Biochemist: The target is an ArsR family transcriptional regulator: MNDYKNQILEILKNSEQPMDVEKIREAAGIGNWNTALKHLLELKLQGIIEGQKTTKSWVFWIKKEASER

The starting minibinder is: SEIIKLSPKEKAGVDAIIEREGGKYLVMIFDYGKDAEDPDDAPNYDMREVEVSSREEALRLAKEYLASRGVTEFEVYNPLVQQ

This is the structural model for those sequences.
Amino acid sequence: MNDYKNQILEILKNSEQPMDVEKIREAAGIGNWNTALKHLLELKLQGIIEGQKTTKSWVFWIKKEASER
Amino acid sequence: SEIIKLSPKEKAGVDAIIEREGGKYLVMIFDYGKDAEDPDDAPNYDMREVEVSSREEALRLAKEYLASRGVTEFEVYNPLVQQ
């Protein structure tokens, strides 16, 4: 049983900037780009991360922490 | 932006995710095949993207694709509607 979602969250938490799907796939040890994208979109569906389609791929990042305005 | 997932009640080798992008809906079909034992490394893994202009058309397309793979029972997750 893999918990790719927890691995992805740790990767994004440690990232200084939005990451594209291939970078996330490599860092999380996921073998298939489409599998990585699906997990990322599921996390976005849950409201845990943000993501946006780009011309070449998708980029994802963790929502901002609760912060002052 | 709005994101919707059609999730087969049992694993079926296919998932559908719909996202609203710029006033249109992007339908993403993640089809790794019912014969795949390991969807993470399925050699015939396919993902289709289709852009349509309405939520109704996006849902219809996704449901029709799932039905074509024999999926007749699925849940629709839409955070805006909590279904």

Where do they meet?

Structural biologist: The binder's strands face a mostly helical site. There the target presents hydrophobic Leu37, Leu41, Leu45 and Trp58, charged Lys38, Glu42, Lys44 and Lys53, and polar Asn32, Asn34 and Thr35. All structures here are computed, so every effect on binding is a prediction rather than a measurement.

Biochemist: With the start as the baseline, what about binder isoleucine 3 to tyrosine and aspartate 40 to isoleucine?

Structural biologist: Computed binding goes down sharply. Ile3 ordinarily rests against target Leu41 and Leu45, and Asp40 against target Tyr4. The variant cannot be placed reliably, so the cause is unclear.

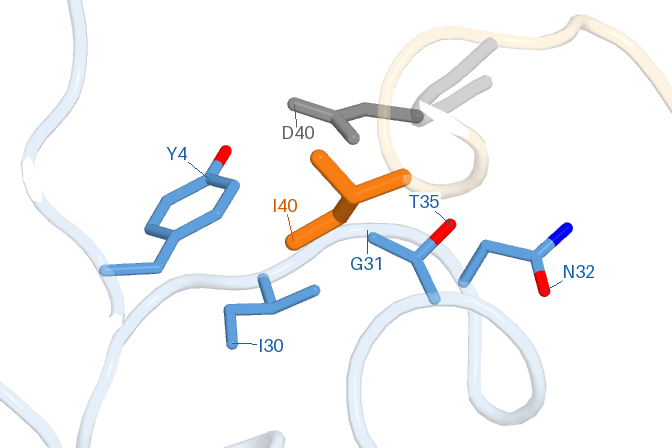
Aspartate 40 to isoleucine, overlaid on the baseline pose near target Tyr4, with the old side chain gray, the new orange and target residues blue. Each close-up shows one of several predicted models, with close polar atoms joined by dashes; the description keeps to bonds found in a majority of the models.

Biochemist: Lysine 5 to leucine with phenylalanine 30 to isoleucine?

Structural biologist: This variant is far less likely to bind, by the model, and its placement is uncertain. It removes Lys5's salt bridge to target Glu42 and a ring contacting target Asn34, Leu37, Lys38 and Leu41. Either loss could matter.

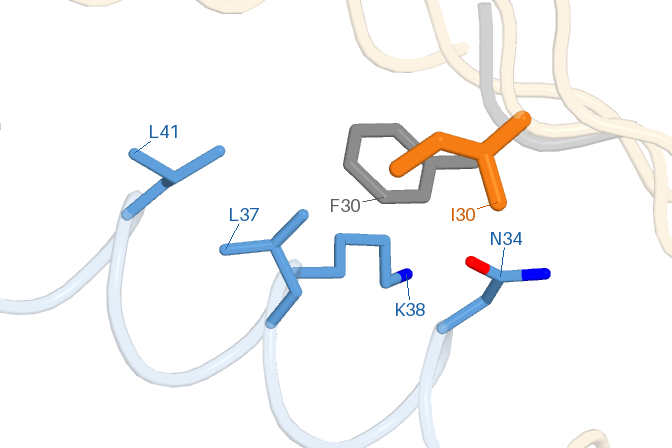
Phenylalanine 30 to isoleucine, overlaid on the baseline pose beside target Asn34, Leu37, Lys38 and Leu41.

Biochemist: Tyrosine 45 to serine?

Structural biologist: Computed binding is essentially unchanged, and the baseline stays. The loop tyrosine lies against target Asn32, Asn34 and Thr35. Serine gives up that packing but has a backbone hydrogen bond with Asn34, suggesting the ring is dispensable.

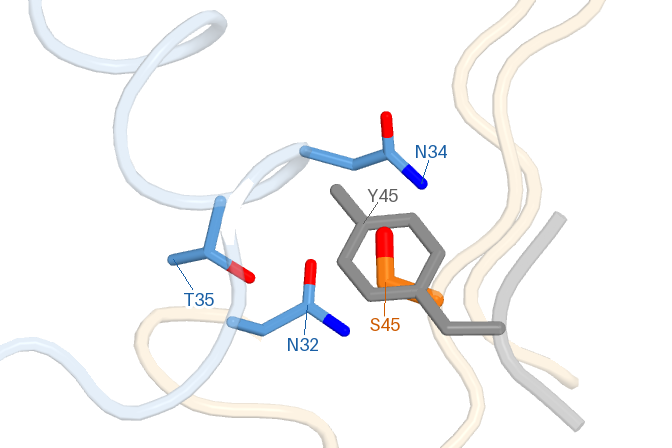
Tyrosine 45 to serine near target Asn32, Asn34 and Thr35.

Biochemist: Lysine 5 to arginine plus tyrosine 32 to phenylalanine?

Structural biologist: The pair is predicted to diminish binding. Arginine retains the charge that pairs with target Glu42, and Tyr32 only grazes target Lys38. Without a dependable pose, these conservative edits leave the drop unexplained.

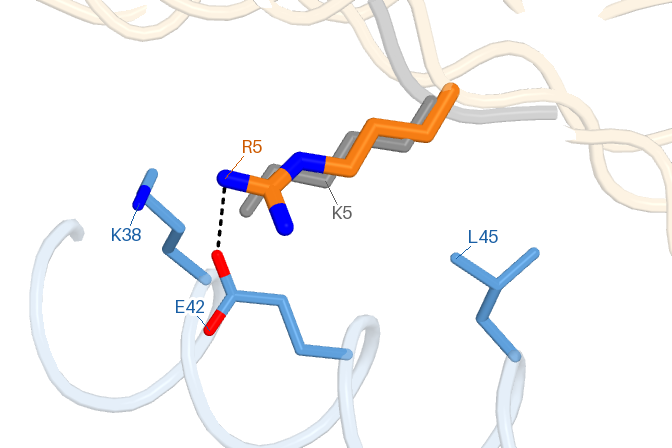
Lysine 5 to arginine near target Lys38, Glu42 and Leu45.

Biochemist: Lysine 5 to asparagine and alanine 42 to serine?

Structural biologist: That is far inferior by the score. Neutral asparagine cannot form the salt bridge with target Glu42, while Ala42 only skims target Asn32. Charge loss is plausible, but the model settles on no trustworthy arrangement.

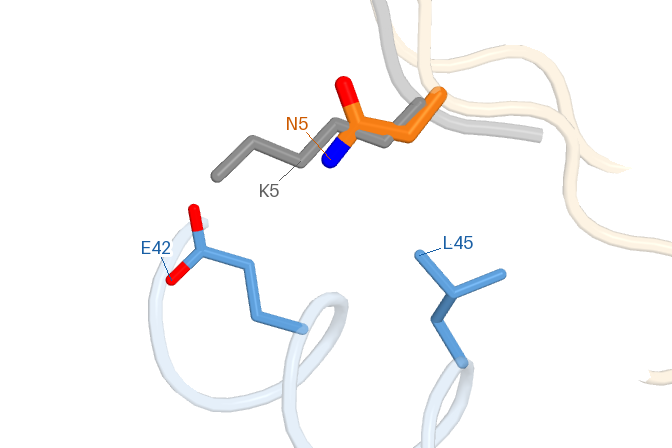
Lysine 5 to asparagine near target Glu42 and Leu45.

Biochemist: Isoleucine 3 to methionine?

Structural biologist: Computed binding goes up, making this the baseline. On the first strand, methionine keeps the contacts with target Leu41 and Leu45 and also reaches Lys44. Its longer, flexible chain probably covers this hydrophobic surface better.

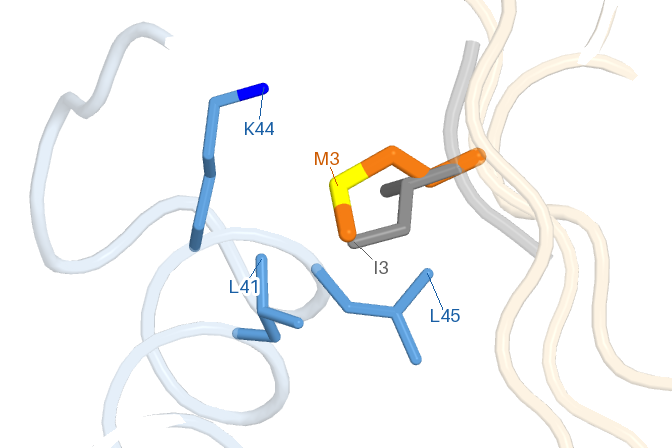
Isoleucine 3 to methionine beside target Leu41, Lys44 and Leu45.

Biochemist: Glutamate 19 to aspartate with tyrosine 45 to asparagine?

Structural biologist: The variant is more likely to bind, by the model, and both edits carry forward. Asp19 preserves the salt bridge to target Lys44 and contact with Trp58. Asn45 hydrogen-bonds with target Asn34 and Thr35, suiting that polar patch. Binder Asp40 shifts from target Tyr4 to His39, and binder Asp41 bonds to target Asn2. Neither edit can take sole credit.

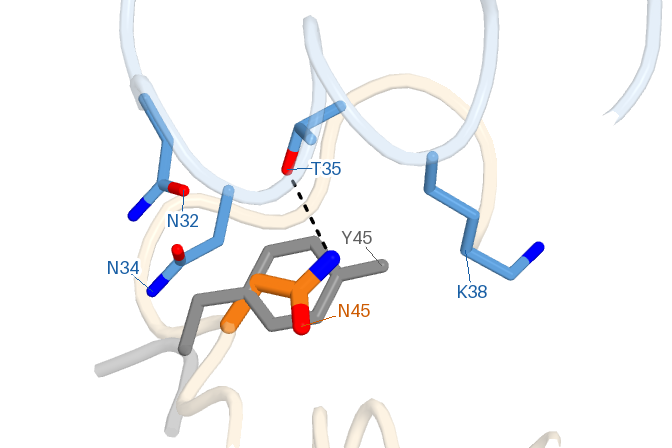
Tyrosine 45 to asparagine near target Asn32, Asn34, Thr35 and Lys38.

Biochemist: Lysine 5 to arginine and aspartate 15 to serine?

Structural biologist: Together they are predicted to diminish binding. Arginine still pairs with target Glu42, but serine on the second strand loses aspartate's salt bridge to target Lys38. That may explain it, though arginine could contribute.

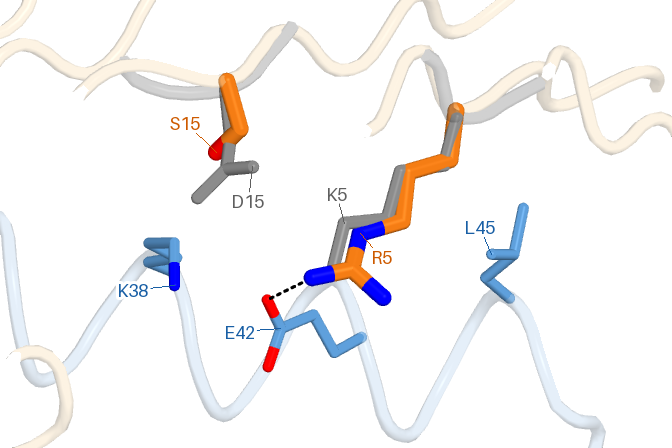
Lysine 5 to arginine and aspartate 15 to serine near target Lys38, Glu42 and Leu45.

Biochemist: Aspartate 46 to serine and methionine 47 to glutamate?

Structural biologist: Computed binding goes down. Position 46 remains marginal, while glutamate loosens methionine's packing against target Asn34. Binder loop contacts with target His39 and Asn2 also give way to others, so the cost may be spread around.

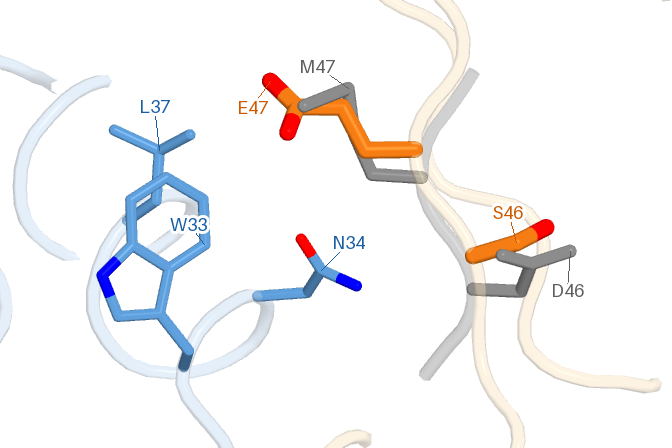
Aspartate 46 to serine and methionine 47 to glutamate near target Trp33, Asn34 and Leu37.

Biochemist: Lysine 5 to glutamate, lysine 9 to leucine and aspartate 15 to glutamate?

Structural biologist: This variant is inferior by the score. Position 9 has no lasting target contact, and Glu15 keeps the salt bridge to target Lys38. I suspect Glu5, which now faces target Glu42 with the same charge.

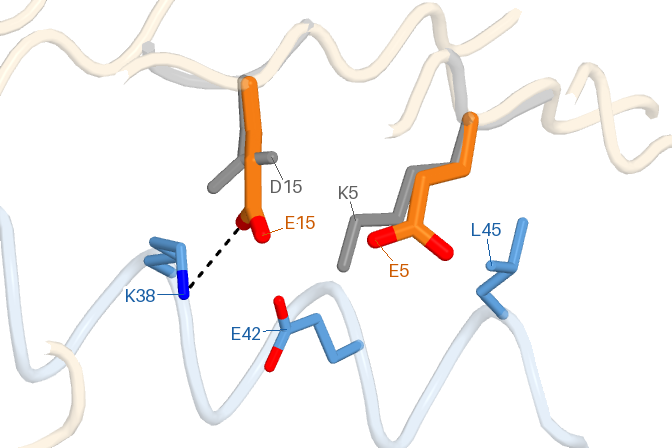
Lysine 5 to glutamate and aspartate 15 to glutamate near target Lys38, Glu42 and Leu45.

Biochemist: Phenylalanine 30 to leucine?

Structural biologist: Computed binding goes down steeply. From the third strand, leucine still meets target Leu37 and Lys38 but misses Asn34 and Leu41. Binder loop bonds to target His39 and Asn2 vanish too. Hydrophobicity alone seems insufficient without the ring's breadth.

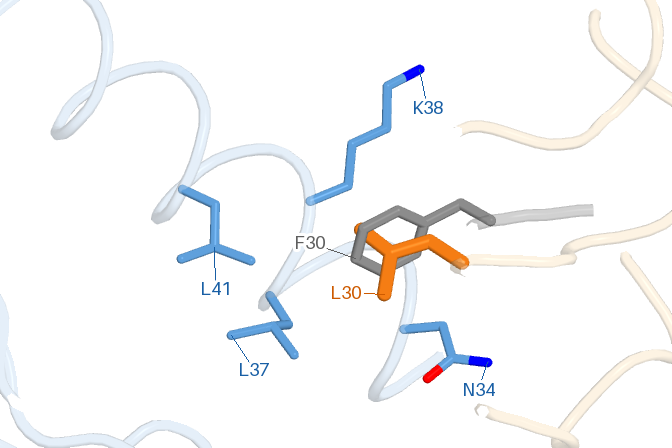
Phenylalanine 30 to leucine beside target Asn34, Leu37, Lys38 and Leu41.

Biochemist: Glutamate 21 to phenylalanine with aspartate 41 to serine?

Structural biologist: It is less likely to bind, by the model. Phe21 gains packing against target Lys53, but Ser41 loses aspartate's hydrogen bonds to target Asn2 and Tyr4. Neighboring loop bonds to target His39 and Thr35 also go, perhaps outweighing that gain.

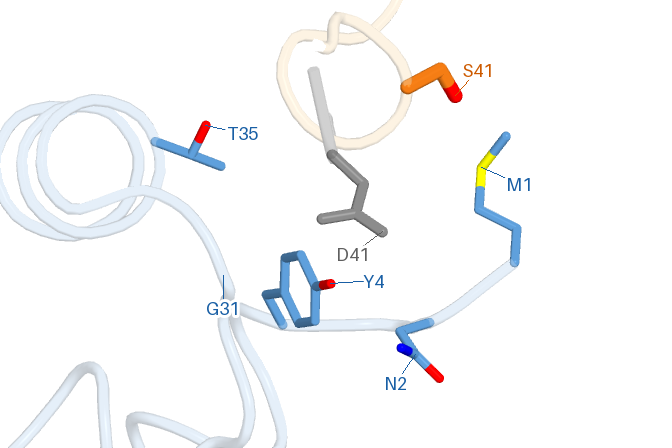
Aspartate 41 to serine near target Asn2, Tyr4 and Thr35.

Biochemist: Isoleucine 4 to tryptophan, aspartate 15 to glutamate and proline 79 to serine?

Structural biologist: The trio is predicted to boost binding and becomes the baseline. Each keeps its old contacts: Trp4 brushes target Leu45, Ser79 rests against it, and Glu15 pairs with target Lys38. Binder Ser1 gains a hydrogen bond to target Lys44, while binder Lys5 and Tyr77 lose packing against Leu45. No single cause stands out.

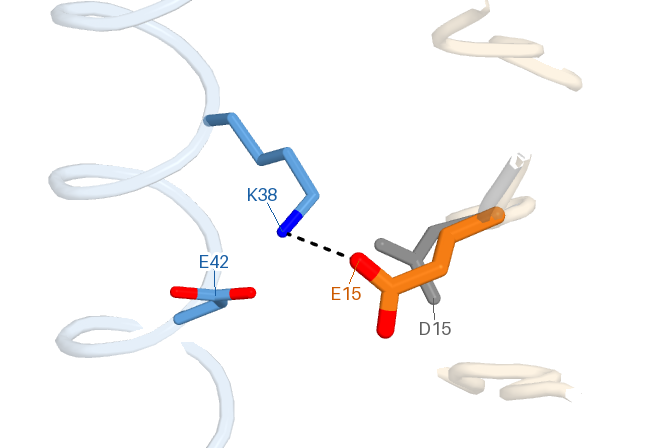
Aspartate 15 to glutamate near target Lys38 and Glu42.

Biochemist: Aspartate 38 to glutamate?

Structural biologist: Computed binding holds about level, so the edit is not kept. Neither loop residue steadily touches the target. Binder Asp40 loses its backbone bond with target His39 at no evident cost.

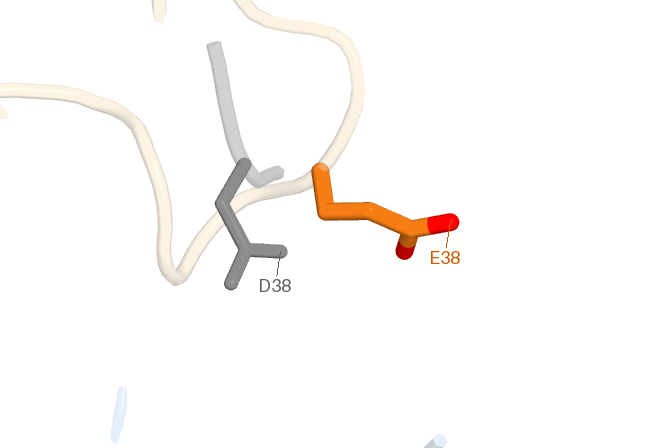
Aspartate 38 to glutamate, with the old binder overlaid on the new pose and no target residue close enough to draw.

Biochemist: Phenylalanine 30 to glutamine, tyrosine 32 to glutamate and proline 43 to alanine?

Structural biologist: This is far inferior by the score, with no credible pose. In the baseline, Tyr32 grazes target Lys38 and Pro43 has a backbone bond with target Asn32. Losing the Phe30 ring is the likeliest cause, given the leucine result, but three edits leave doubt.

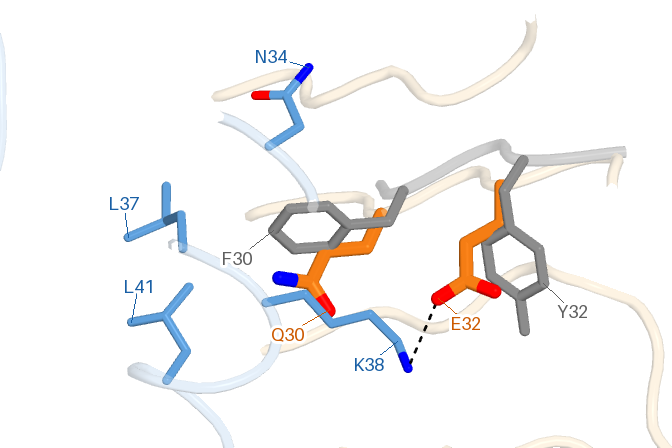
Phenylalanine 30 to glutamine and tyrosine 32 to glutamate near target Asn34, Leu37, Lys38 and Leu41.

Biochemist: Glutamate 21 to arginine?

Structural biologist: The variant is about as likely to bind, by the model, and the baseline stands. Arginine settles against target Lys53, which glutamate only brushes. Tolerating a charge reversal suggests this position is peripheral.

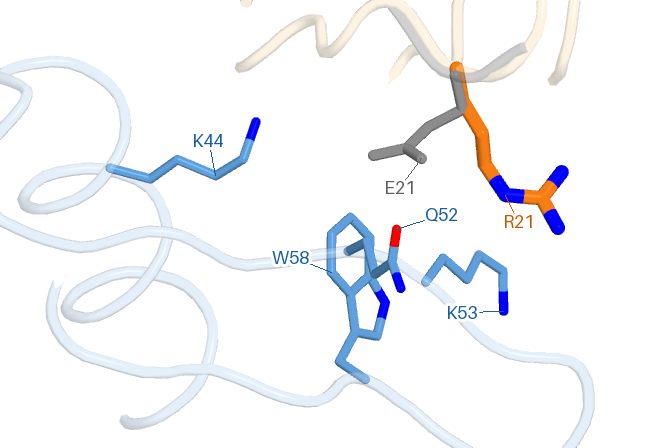
Glutamate 21 to arginine near target Lys44, Gln52, Lys53 and Trp58.

Biochemist: Aspartate 46 to threonine with asparagine 78 to glutamate?

Structural biologist: Computed binding goes up, and both join the baseline. Position 46 still only skims target Asn34, and position 78 makes no stable contact. Binder Asn45 gains a backbone bond with target Asn32, so the benefit may be indirect.

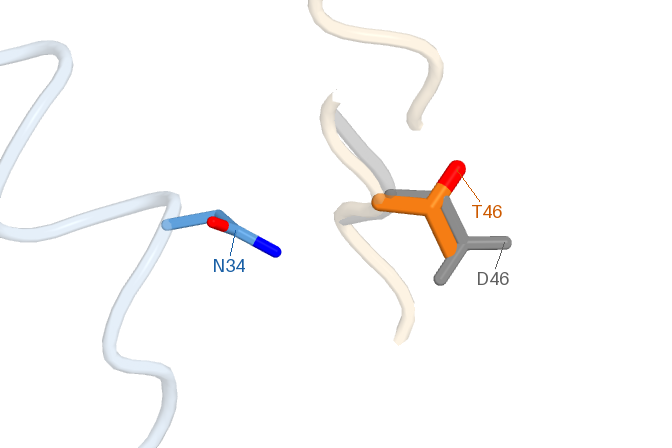
Aspartate 46 to threonine near target Asn34.

Biochemist: Lysine 5 to glutamate and tyrosine 77 to isoleucine?

Structural biologist: These are predicted to diminish binding. Position 77 touches target Leu45 lightly either way, whereas Glu5 trades the salt bridge with target Glu42 for likely repulsion. Binder contacts from Leu26 to target Trp58 and from Asp40 to target His39 also disappear.

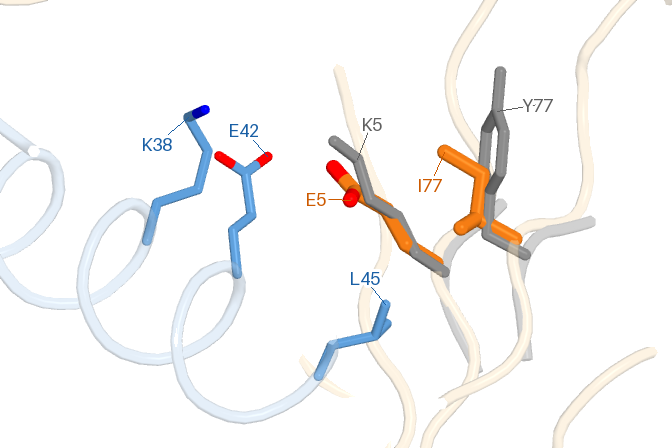
Lysine 5 to glutamate and tyrosine 77 to isoleucine near target Lys38, Glu42 and Leu45.

Biochemist: And lysine 5 to glutamate alone?

Structural biologist: Computed binding goes down, so this edit is costly by itself. Glutamate still lies against target Glu42, but the salt bridge is gone, as are the binder's Leu26 contact with target Trp58 and hydrogen bonds to target His39 and Tyr4. Position 5 appears to need a complementary charge.

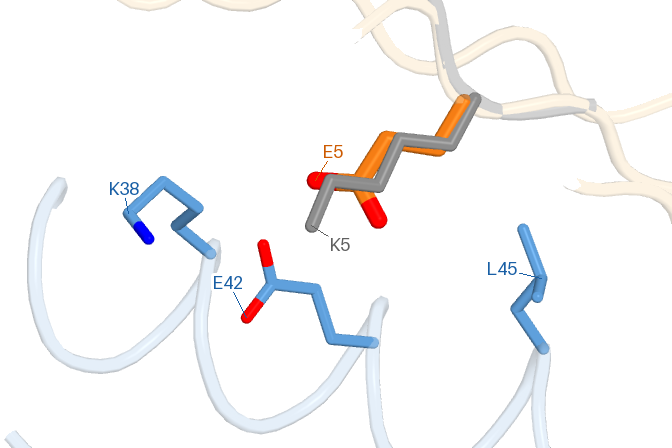
Lysine 5 to glutamate near target Lys38, Glu42 and Leu45.

Biochemist: Which design is best overall?

Structural biologist: The baseline carrying Met3, Trp4, Glu15, Asp19, Asn45, Thr46, Glu78 and Ser79. It is far more likely to bind than the start, by the model, and its interface is confidently predicted: SEMWKLSPKEKAGVEAIIDREGGKYLVMIFDYGKDAEDPDDAPNNTMREVEVSSREEALRLAKEYLASRGVTEFEVYESLVQQ

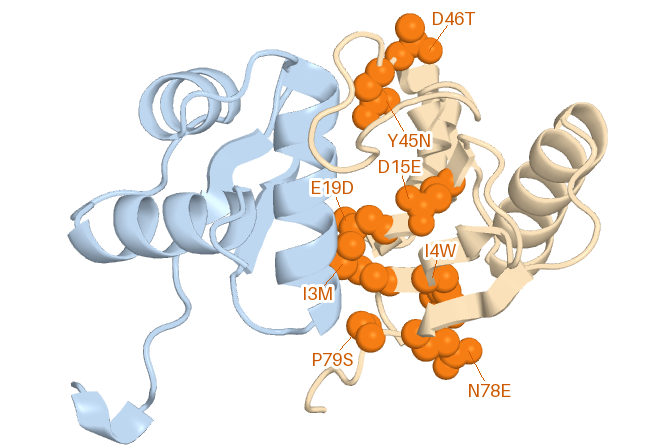
The final complex, with the target pale blue, the binder pale orange and side chains differing from the start as orange spheres.

Biochemist: What does this target want from a binder?

Structural biologist: The predictions favor a hydrophobic strand face, with Phe30's broad ring across target Asn34, Leu37, Lys38 and Leu41, and flexible Met3 over target Leu41 and Leu45. Binder Ile17, Leu26 and Met28, never varied, extend that face toward target Trp58.

Around it they favor matched charges: lysine at binder position 5 for target Glu42, and acids at 15 and 19 for target Lys38 and Lys44. In the binder's loop, Asn45 suits target Asn32, Asn34 and Thr35, while Asp41 bonds to target Tyr4.

They argue most clearly against shrinking Phe30 or putting an acid at position 5. Removing Asp41, Met47 or the acid at 15 also looks risky, though those edits appear only in combinations.